User: How does this antibody Fv sit on its target, a bacterial DUF5615 domain-containing protein?

Target: MRFLVDAQLPPALARWLDVQGHEAKHVVDLDMAAASDASIWSRASEERAVIVTKDEDFAVWRTAVDGPVPVIVWLRFGNTRRSELLRRFEVLLPQIMSAMDAGETLIEIE

Starting design: VH: EVQLVESGGGLVQPGGSLRLSCAASGFTLSKNAMTWVRQAPGKGLEWVSVIGLKDKTYYADSVKGRFTISRHNSKNTLFLQMNSLRAEDTAVYYCARLKSLLYLDVWGQGTTVTVSS VL: DIQMTQSPSSLSASVGDRVTITCRASQSIDDFLNWYQQKPGKAPKLLIFAADNLQTGAPSRFSGSGSGTDFTLTISSLQPEDFATYYCQQFHFAPTLTFGQGTKLEIK

The predicted pose of the binder on its target:
């Protein structure tokens, strides 16, 4: 899997995904830390990358775009320590992967 | 009991090669990210390499192209193939397990590599 | 590239003292900062992970704090077995796993 991790999520999440055998970048790795949602969306579409975000706007954007859309993993954890966010993501990753394998293109995690 | 045991260190001339082994017990090595870290005499810790799941590998710039990290699933053993050795590669080499919050929770006792004419 | 700088490089203290060691990252690493203890002739040992989580089996006199760029390891009452070198570590920024240069704690 190829992942693009949005700015409000920790770069460590991308590092962890990489050591799990995926291909992951954080927007800071691409000099996109201040990039618009449209730029992030365009980059993920070109690379066929899954967007990992806390931002509802990507879920809304899915309904406004004609044609193929990137898969969105939307984390709705609220205000959480960055290390706790990663720990929770690790626990949920198998379920997230199963949902993507089943063809889901919006995976919402609470 | 979780343990890591390194072996294969020794004295080698510059330009030579060595292969280090790290035997794991008490856990499945292939289901964990694994790390090599070295320490030159009287110096601090220096990261050498990481192997992730699906054998995805990462190297420090100082060893890239000369060192290869690998593992053998049926032997539950991690390896570090070191080629084109230099004097600055002289160190104690530790293997360690990398956990999800990106820390090294289990370390071996180390094996010593000396590169000398 | 991220720089990890520990302060002080060494210090002398007496049994029973409260000891504080700092680690500074050149860029924010959130709370992804780990501490290791290494005694002479021994392998390093994980002490604290994710800034303030004490590793199972580590003495309760050790604590960690901090987030962002500034982190602290504290020993509340120094014991004879605590004379060692302490390292901070991060793997927040690819591709490198980086250690601080170490802080040597010596008996006074």
């Amino acid at each position: 899997m190829r992942f693009l991790v949005d700015a409000q999520l920790p770069p460590a999440l991308a590092r962890w995904l990489d050591v799990q055998g995926h291909e992951a970048k954080h927007v800071v790795d691409l000099d996109m830390a201040a990039a618009s949602d449209a730029s992030i969306w365009s980059r993920a579409s070109e690379e066929r990358a899954v967007i990992v975000t806390k931002d509802e706007d990507f879920a809304v954007w899915r309904t406004a775009v004609d044609g193929p859309v990137p898969v969105i993993v939307w984390l709705r954890f609220g205000n959480t320590r960055r290390s706790e966010l990663l720990r929770r993501f690790e626990v949920l990753l198998p379920q997230i992967m199963s949902a993507m394998d089943a063809g889901e293109t919006l995976i919402e995690i609470e | 009991e979780v343990q890591l045991v390194e072996s294969g260190g020794g004295l080698v001339q510059p330009g030579g090669s060595l292969r280090l082994s790290c035997a794991a017990s008490g856990f499945t090595l292939s289901k964990n990210a694994m790390t090599w870290v070295r320490q030159a005499p009287g110096k601090g810790l220096e990261w050498v390499s990481v192997i992730g799941l699906k054998d995805k590998t990462y190297y420090a710039d100082s060893v890239k192209g000369r060192f290869t990290i690998s593992r053998h699933n049926s032997k539950n053993t991690l390896f570090l193939q070191m080629n084109s050795l230099r004097a600055e590669d002289t160190a104690v080499y530790y293997c360690a397990r990398l956990k999800s919050l990106l820390y090294l929770d289990v370390w071996g006792q180390g094996t010593t590599v000396t590169v000398s004419s | 590239d991220i720089q990890m700088t520990q302060s002080p490089s060494s210090l002398s203290a007496s049994v029973g003292d409260r000891v504080t060691i700092t680690c500074r990252a050149s860029q924010s690493i959130d709370d992804f900062l780990n501490w290791y203890q290494q005694k002479p002739g021994k392998a390093p040992k994980l002490l604290i992970f994710a800034a303030d989580n004490l590793q199972t089996g580590a003495p309760s006199r050790f604590s960690g704090s901090g987030s962002g760029t500034d982190f602290t390891l504290t020993i509340s009452s120094l014991q004879p077995e605590d004379f060692a070198t302490y390292y901070c570590q991060q793997f927040h920024f690819a591709p490198t796993l980086t250690f601080g240069q170490g802080t040597k704690l010596e008996i006074k």

Advisor: The heavy chain (HC) covers target Trp16, Asp18 and Val19 and reaches Leu86 and Glu90, while the light chain (LC) meets target Ala12, Arg15 and Arg81 through Ser83. Numbering is sequential along each chain, and residues without HC or LC are the target's. All structures and binding effects here are computed by a model, not measured.

User: What about HC Ser100 to Gly with LC Phe91 to Leu?

Advisor: The serine touches Trp16 and hydrogen-bonds to Glu90; the phenylalanine touches Val19. This mutant is predicted to bind about equally well, so the parent sequence stays. Those contacts fade, suggesting they are dispensable.

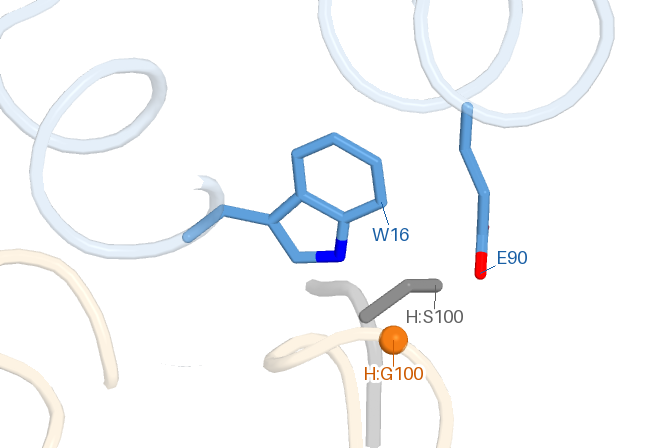
HC Ser100 to Gly near Trp16 and Glu90, with the old side chain gray, the new orange and the target blue. Throughout, dashed lines are the polar contacts of just the one model drawn; some don't hold up in repeat predictions, and the text doesn't count them.

User: HC Tyr58 to Pro with LC Asp30 to Lys?

Advisor: The tyrosine hydrogen-bonds to Asp18's backbone; the aspartate pairs with Arg82. The mutant is predicted to bind far worse. No reliable pose emerges, but proline may distort the backbone and lysine may repel Arg82.

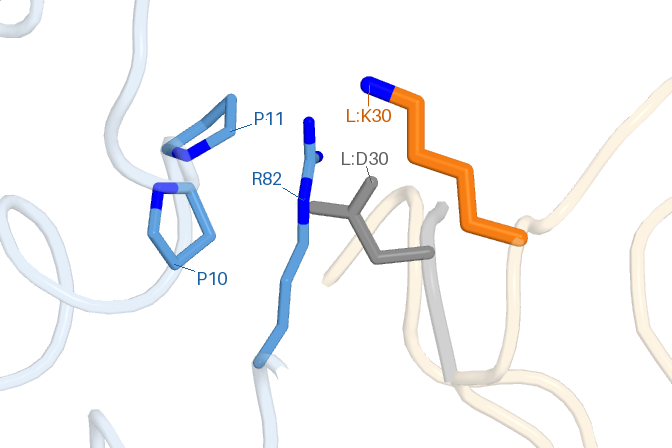
LC Asp30 to Lys near Pro10, Pro11 and Arg82.

User: HC Tyr58 to Phe with LC Phe32 to Val?

Advisor: The tyrosine meets Asp18, while LC Phe32 lies against Pro10, Ala12, Arg82, Ser83 and Leu86. A much weaker binder is expected. Its placement is uncertain; valine is probably too small to replace the ring.

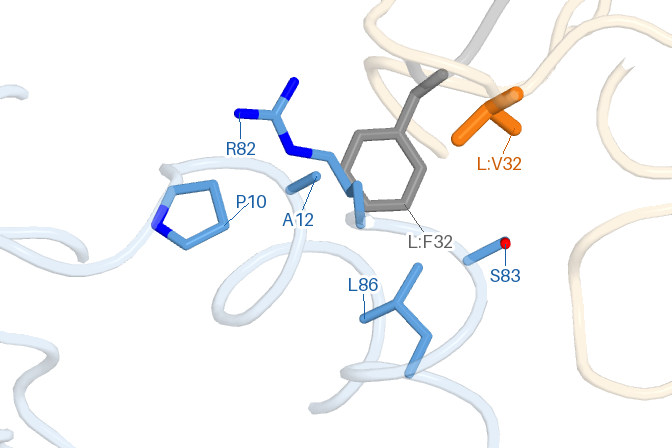
LC Phe32 to Val near Pro10, Ala12 and Leu86.

User: HC Tyr58 to Leu with LC His92 to Arg?

Advisor: The tyrosine contacts Asp18; the histidine contacts Pro11, Ala12 and Arg15. This pair is predicted to bind much worse. Without a trustworthy pose, repulsion from Arg15 is only a guess.

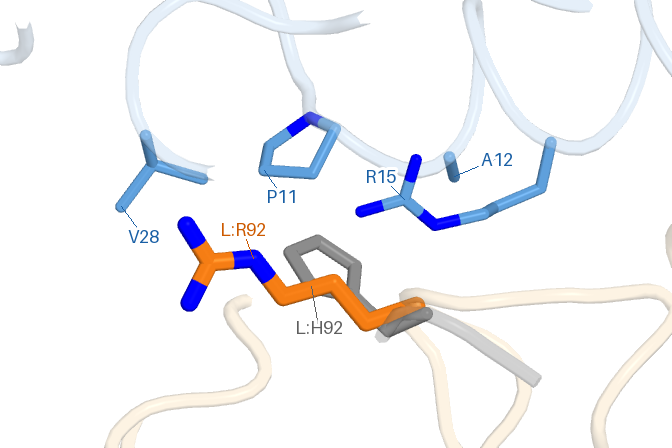
LC His92 to Arg, overlaid on the earlier pose near Pro11, Ala12 and Arg15.

User: HC Ser100 to His with HC Leu101 to Ile?

Advisor: The serine meets Trp16 and Glu90, the leucine Ser83 and Leu86. The mutant is expected to be a weaker binder. Histidine touches Glu90 without hydrogen bonding, and isoleucine shifts to Trp16, perhaps sacrificing useful packing.

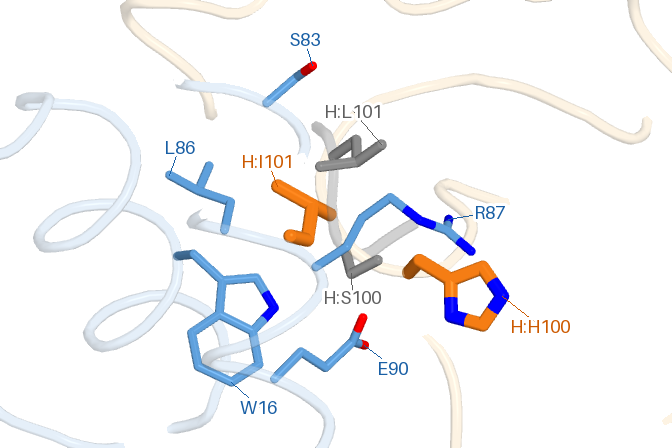
HC Ser100 to His and HC Leu101 to Ile near Trp16, Leu86 and Glu90.

User: HC Ser100 to Val with HC Leu102 to Phe?

Advisor: Both original residues touch Trp16, with serine also meeting Glu90 and leucine Ala12. Predicted to bind better, this becomes the parent sequence. Valine rests against Trp16 and Glu90, and phenylalanine spans Arg15, Trp16 and Val19, probably burying more nonpolar helix surface.

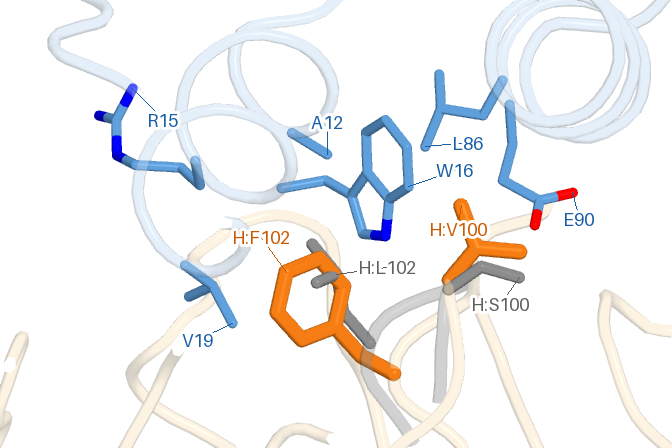
HC Ser100 to Val and HC Leu102 to Phe near Trp16, Val19 and Glu90.

User: HC Leu53 to Pro with HC Tyr58 to His?

Advisor: The leucine's backbone hydrogen-bonds to Val19's; the tyrosine now contacts Asp18 and Val19. A weaker binder is expected. Histidine bonds to Asp18, but both Val19 contacts disappear, a plausible cause. Proline has no backbone hydrogen to donate.

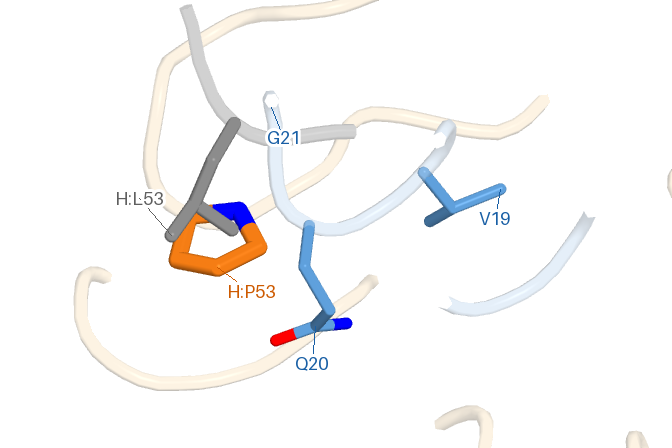
HC Leu53 to Pro near Val19, Gln20 and Gly21.

User: LC Phe49 to Asp with LC Phe93 to Gln?

Advisor: LC Phe49, in the framework, grazes Arg87; LC Phe93 makes no lasting contact. The mutant is expected to be a stronger binder, and both swaps carry forward. Aspartate forms a salt bridge with Arg87 while glutamine stays unengaged. Charge pairing may help, though neither swap is isolated.

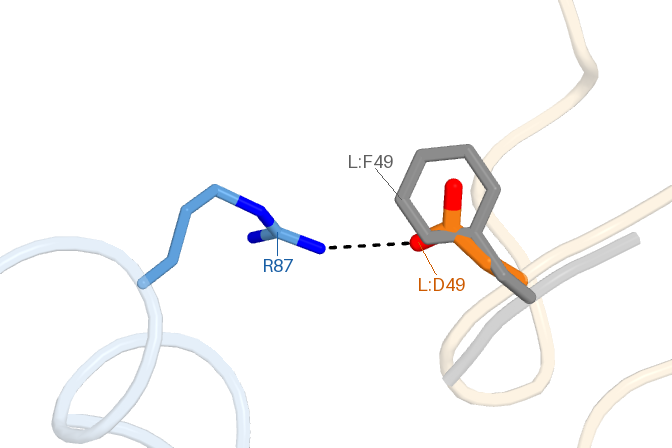
LC Phe49 to Asp beside Arg87.

User: HC Tyr58 to Phe with HC Leu101 to His?

Advisor: The tyrosine meets Asp18 and Val19, the leucine Ser83 and Leu86. Predicted binding is about unchanged, and neither swap is kept. Packing survives, and histidine's new hydrogen bond to Ser83's backbone may offset losing the Asp18 hydrogen bond and Arg87 bridge.

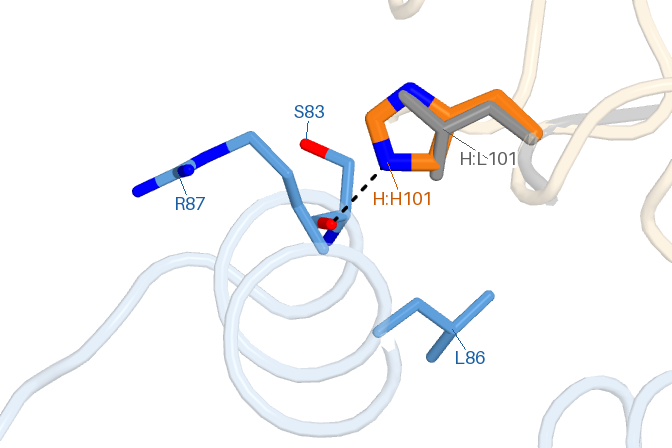
HC Leu101 to His near Ser83, Leu86 and Arg87.

User: HC Leu53 to Phe with LC Asp52 to Thr?

Advisor: The leucine contacts Val19 and Gln20; the aspartate pairs with Arg81. This mutant is predicted to bind worse. Phenylalanine preserves the contacts, but threonine offers Arg81 only a hydrogen bond, so the lost charge is the likelier cause.

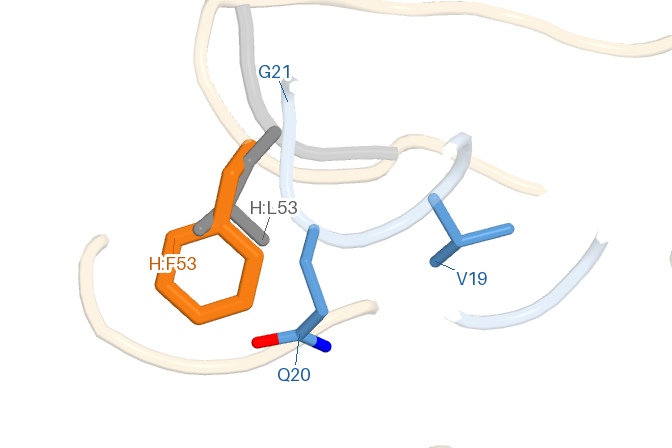
HC Leu53 to Phe near Val19, Gln20 and Gly21.

User: LC Phe32 to Ile with LC Asn53 to His?

Advisor: The ring reaches from Pro10 and Ala12 to Arg82, Ser83 and Leu86; the asparagine brushes Arg87. The expectation is a weaker binder. Histidine still just brushes Arg87, while isoleucine retains only Leu86, suggesting the ring's breadth matters.

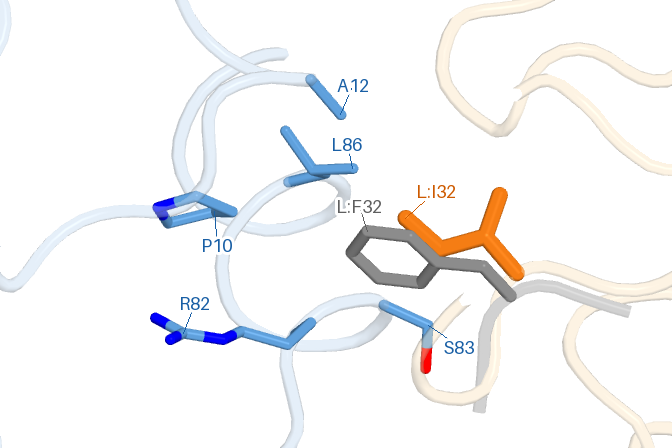
LC Phe32 to Ile near Pro10, Ala12 and Leu86.

User: HC Tyr103 to Glu with LC Asp31 to Phe?

Advisor: The tyrosine has no consistent contact; the aspartate pairs with Arg81 and hydrogen-bonds to Ser83. This mutant is predicted to bind better and becomes the parent sequence. Phenylalanine lies against Arg82 and Ser83. Glutamate stays unengaged, but HC Lys99 gains a salt bridge to Glu90 and HC Val100 a backbone hydrogen bond there. Together these may outweigh the lost polar contacts.

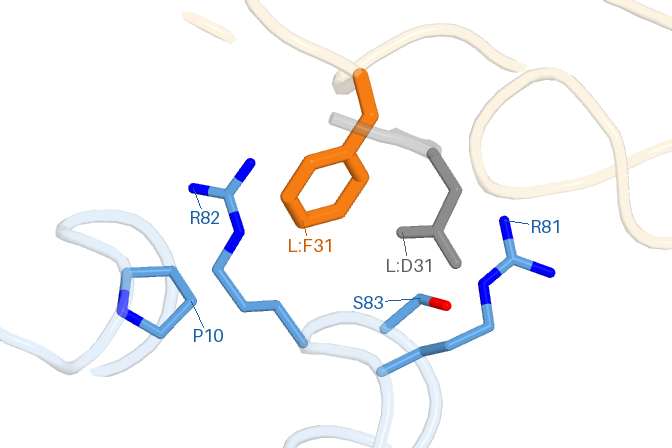
LC Asp31 to Phe near Arg81, Arg82 and Ser83.

User: LC Asp52 to Phe with LC Asn53 to Arg?

Advisor: The aspartate pairs with Arg81; the asparagine now rests against Arg87. A weaker binder is expected. Phenylalanine hardly reaches Arg81, and the new arginine sits near Arg87, probably a poor charge match for this basic patch.

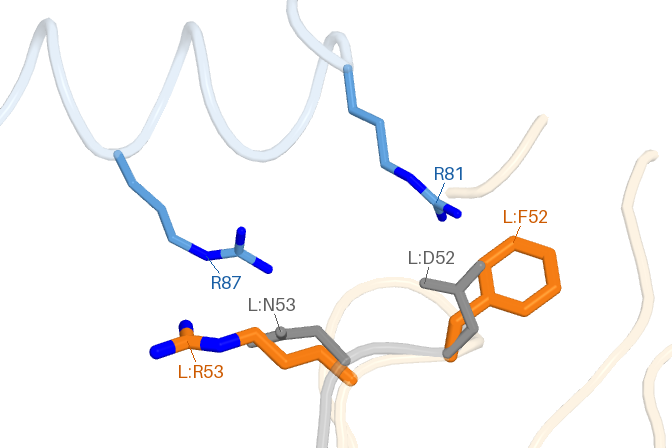
LC Asp52 to Phe and LC Asn53 to Arg near Arg81 and Arg87.

User: HC Gly52 to Phe with LC Asn53 to Glu?

Advisor: The glycine skims Val19; the asparagine touches Arg87. The mutant is predicted to bind far worse. Glutamate bridges Arg81 and Arg87, and phenylalanine meets Val19 and Gln20, yet HC hydrogen bonds to the Val19 and His22 backbones vanish. Added bulk may displace that HC loop.

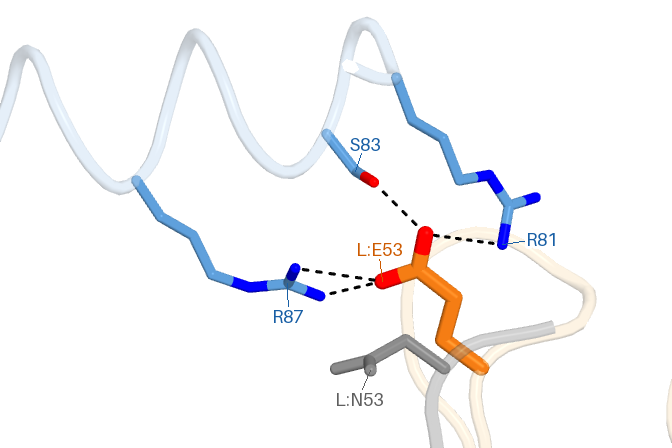
LC Asn53 to Glu near Arg81, Ser83 and Arg87.

User: HC Gly52 to Ser with HC Phe102 to Trp?

Advisor: The glycine grazes Val19; the phenylalanine covers Arg15, Trp16 and Val19. This is expected to be a much weaker binder. Serine touches Val19, and tryptophan keeps the ring's contacts while bonding to Ala12's backbone. However, HC Lys56 loses Gly21 and His22, possibly through crowding by either swap.

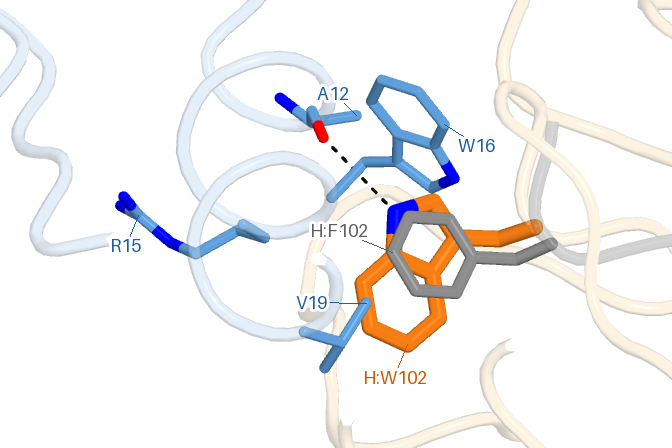
HC Phe102 to Trp near Ala12, Arg15, Trp16 and Val19.

User: HC Ala33 to Tyr with LC Asp49 to Asn?

Advisor: The alanine lightly touches Val19 and Gln20; the aspartate pairs with Arg87. The pair is predicted to bind much worse. No dependable pose results, but tyrosine may not fit, and asparagine removes a complementary charge.

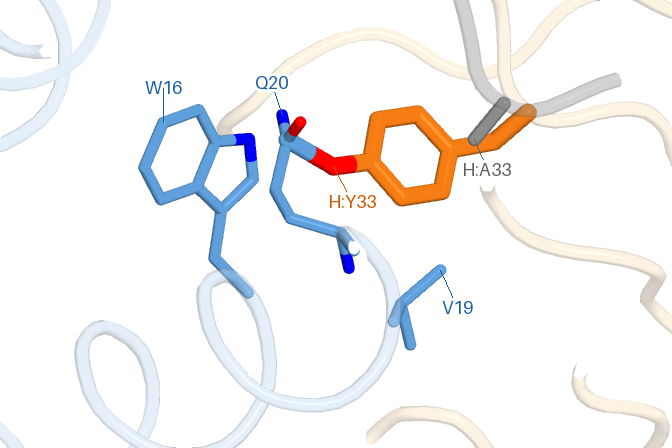
HC Ala33 to Tyr near Trp16, Val19 and Gln20.

User: HC Phe102 to Leu with LC Asn53 to Asp?

Advisor: The phenylalanine spans Arg15, Trp16 and Val19; the asparagine meets Arg87. A far weaker binder is expected. Aspartate bridges Arg81 and Arg87, but leucine scarcely reaches Trp16, and HC Leu53 loses its Val19 bond. Extra salt bridges apparently cannot replace those contacts.

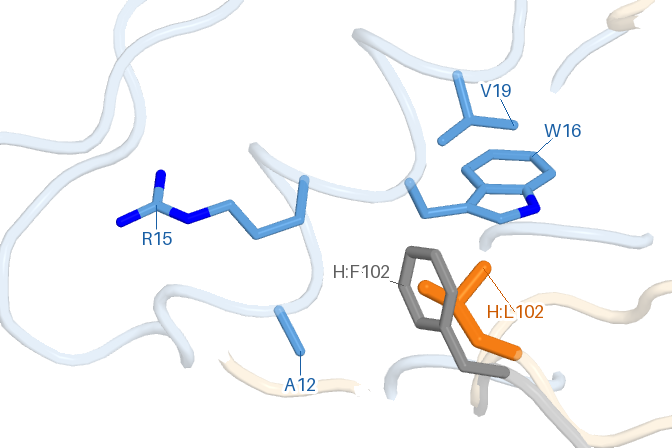
HC Phe102 to Leu near Arg15, Trp16 and Val19.

User: Which design comes out best?

Advisor: The parent sequence now carries HC Val100, HC Phe102, HC Glu103, LC Phe31, LC Asp49 and LC Gln93, and is predicted to bind far better than the start.

Final design: VH: EVQLVESGGGLVQPGGSLRLSCAASGFTLSKNAMTWVRQAPGKGLEWVSVIGLKDKTYYADSVKGRFTISRHNSKNTLFLQMNSLRAEDTAVYYCARLKVLFELDVWGQGTTVTVSS VL: DIQMTQSPSSLSASVGDRVTITCRASQSIDFFLNWYQQKPGKAPKLLIDAADNLQTGAPSRFSGSGSGTDFTLTISSLQPEDFATYYCQQFHQAPTLTFGQGTKLEIK

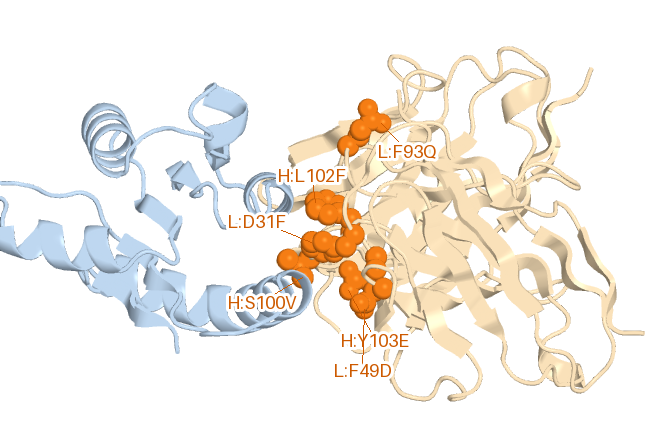
The final complex, with the target pale blue, the binder pale orange and changed side chains as orange spheres.

User: What does this target want from a binder?

Advisor: The predictions favor nonpolar packing on its helices: HC Phe102 over Trp16 and Val19, with HC Val100 and HC Leu101 against Leu86. They also favor aromatic rings at LC 31, beside Arg82 and Ser83, and LC 32, beside Pro10 and Ala12. Complementary charges surround this packing, with aspartates at LC 30, 49 and 52 facing Arg82, Arg87 and Arg81, and lysines at HC 56 and 99 facing Asp18 and Glu90.

They favor keeping HC Leu53's backbone bond to Val19 and tyrosine or phenylalanine at HC 58. They argue against enlarging HC Ala33 or HC Gly52, proline at HC 53 or 58, shrinking HC Phe102 or LC Phe32, and positive charge near the target's arginines. Because the swaps come in pairs, each single-position preference remains an inference.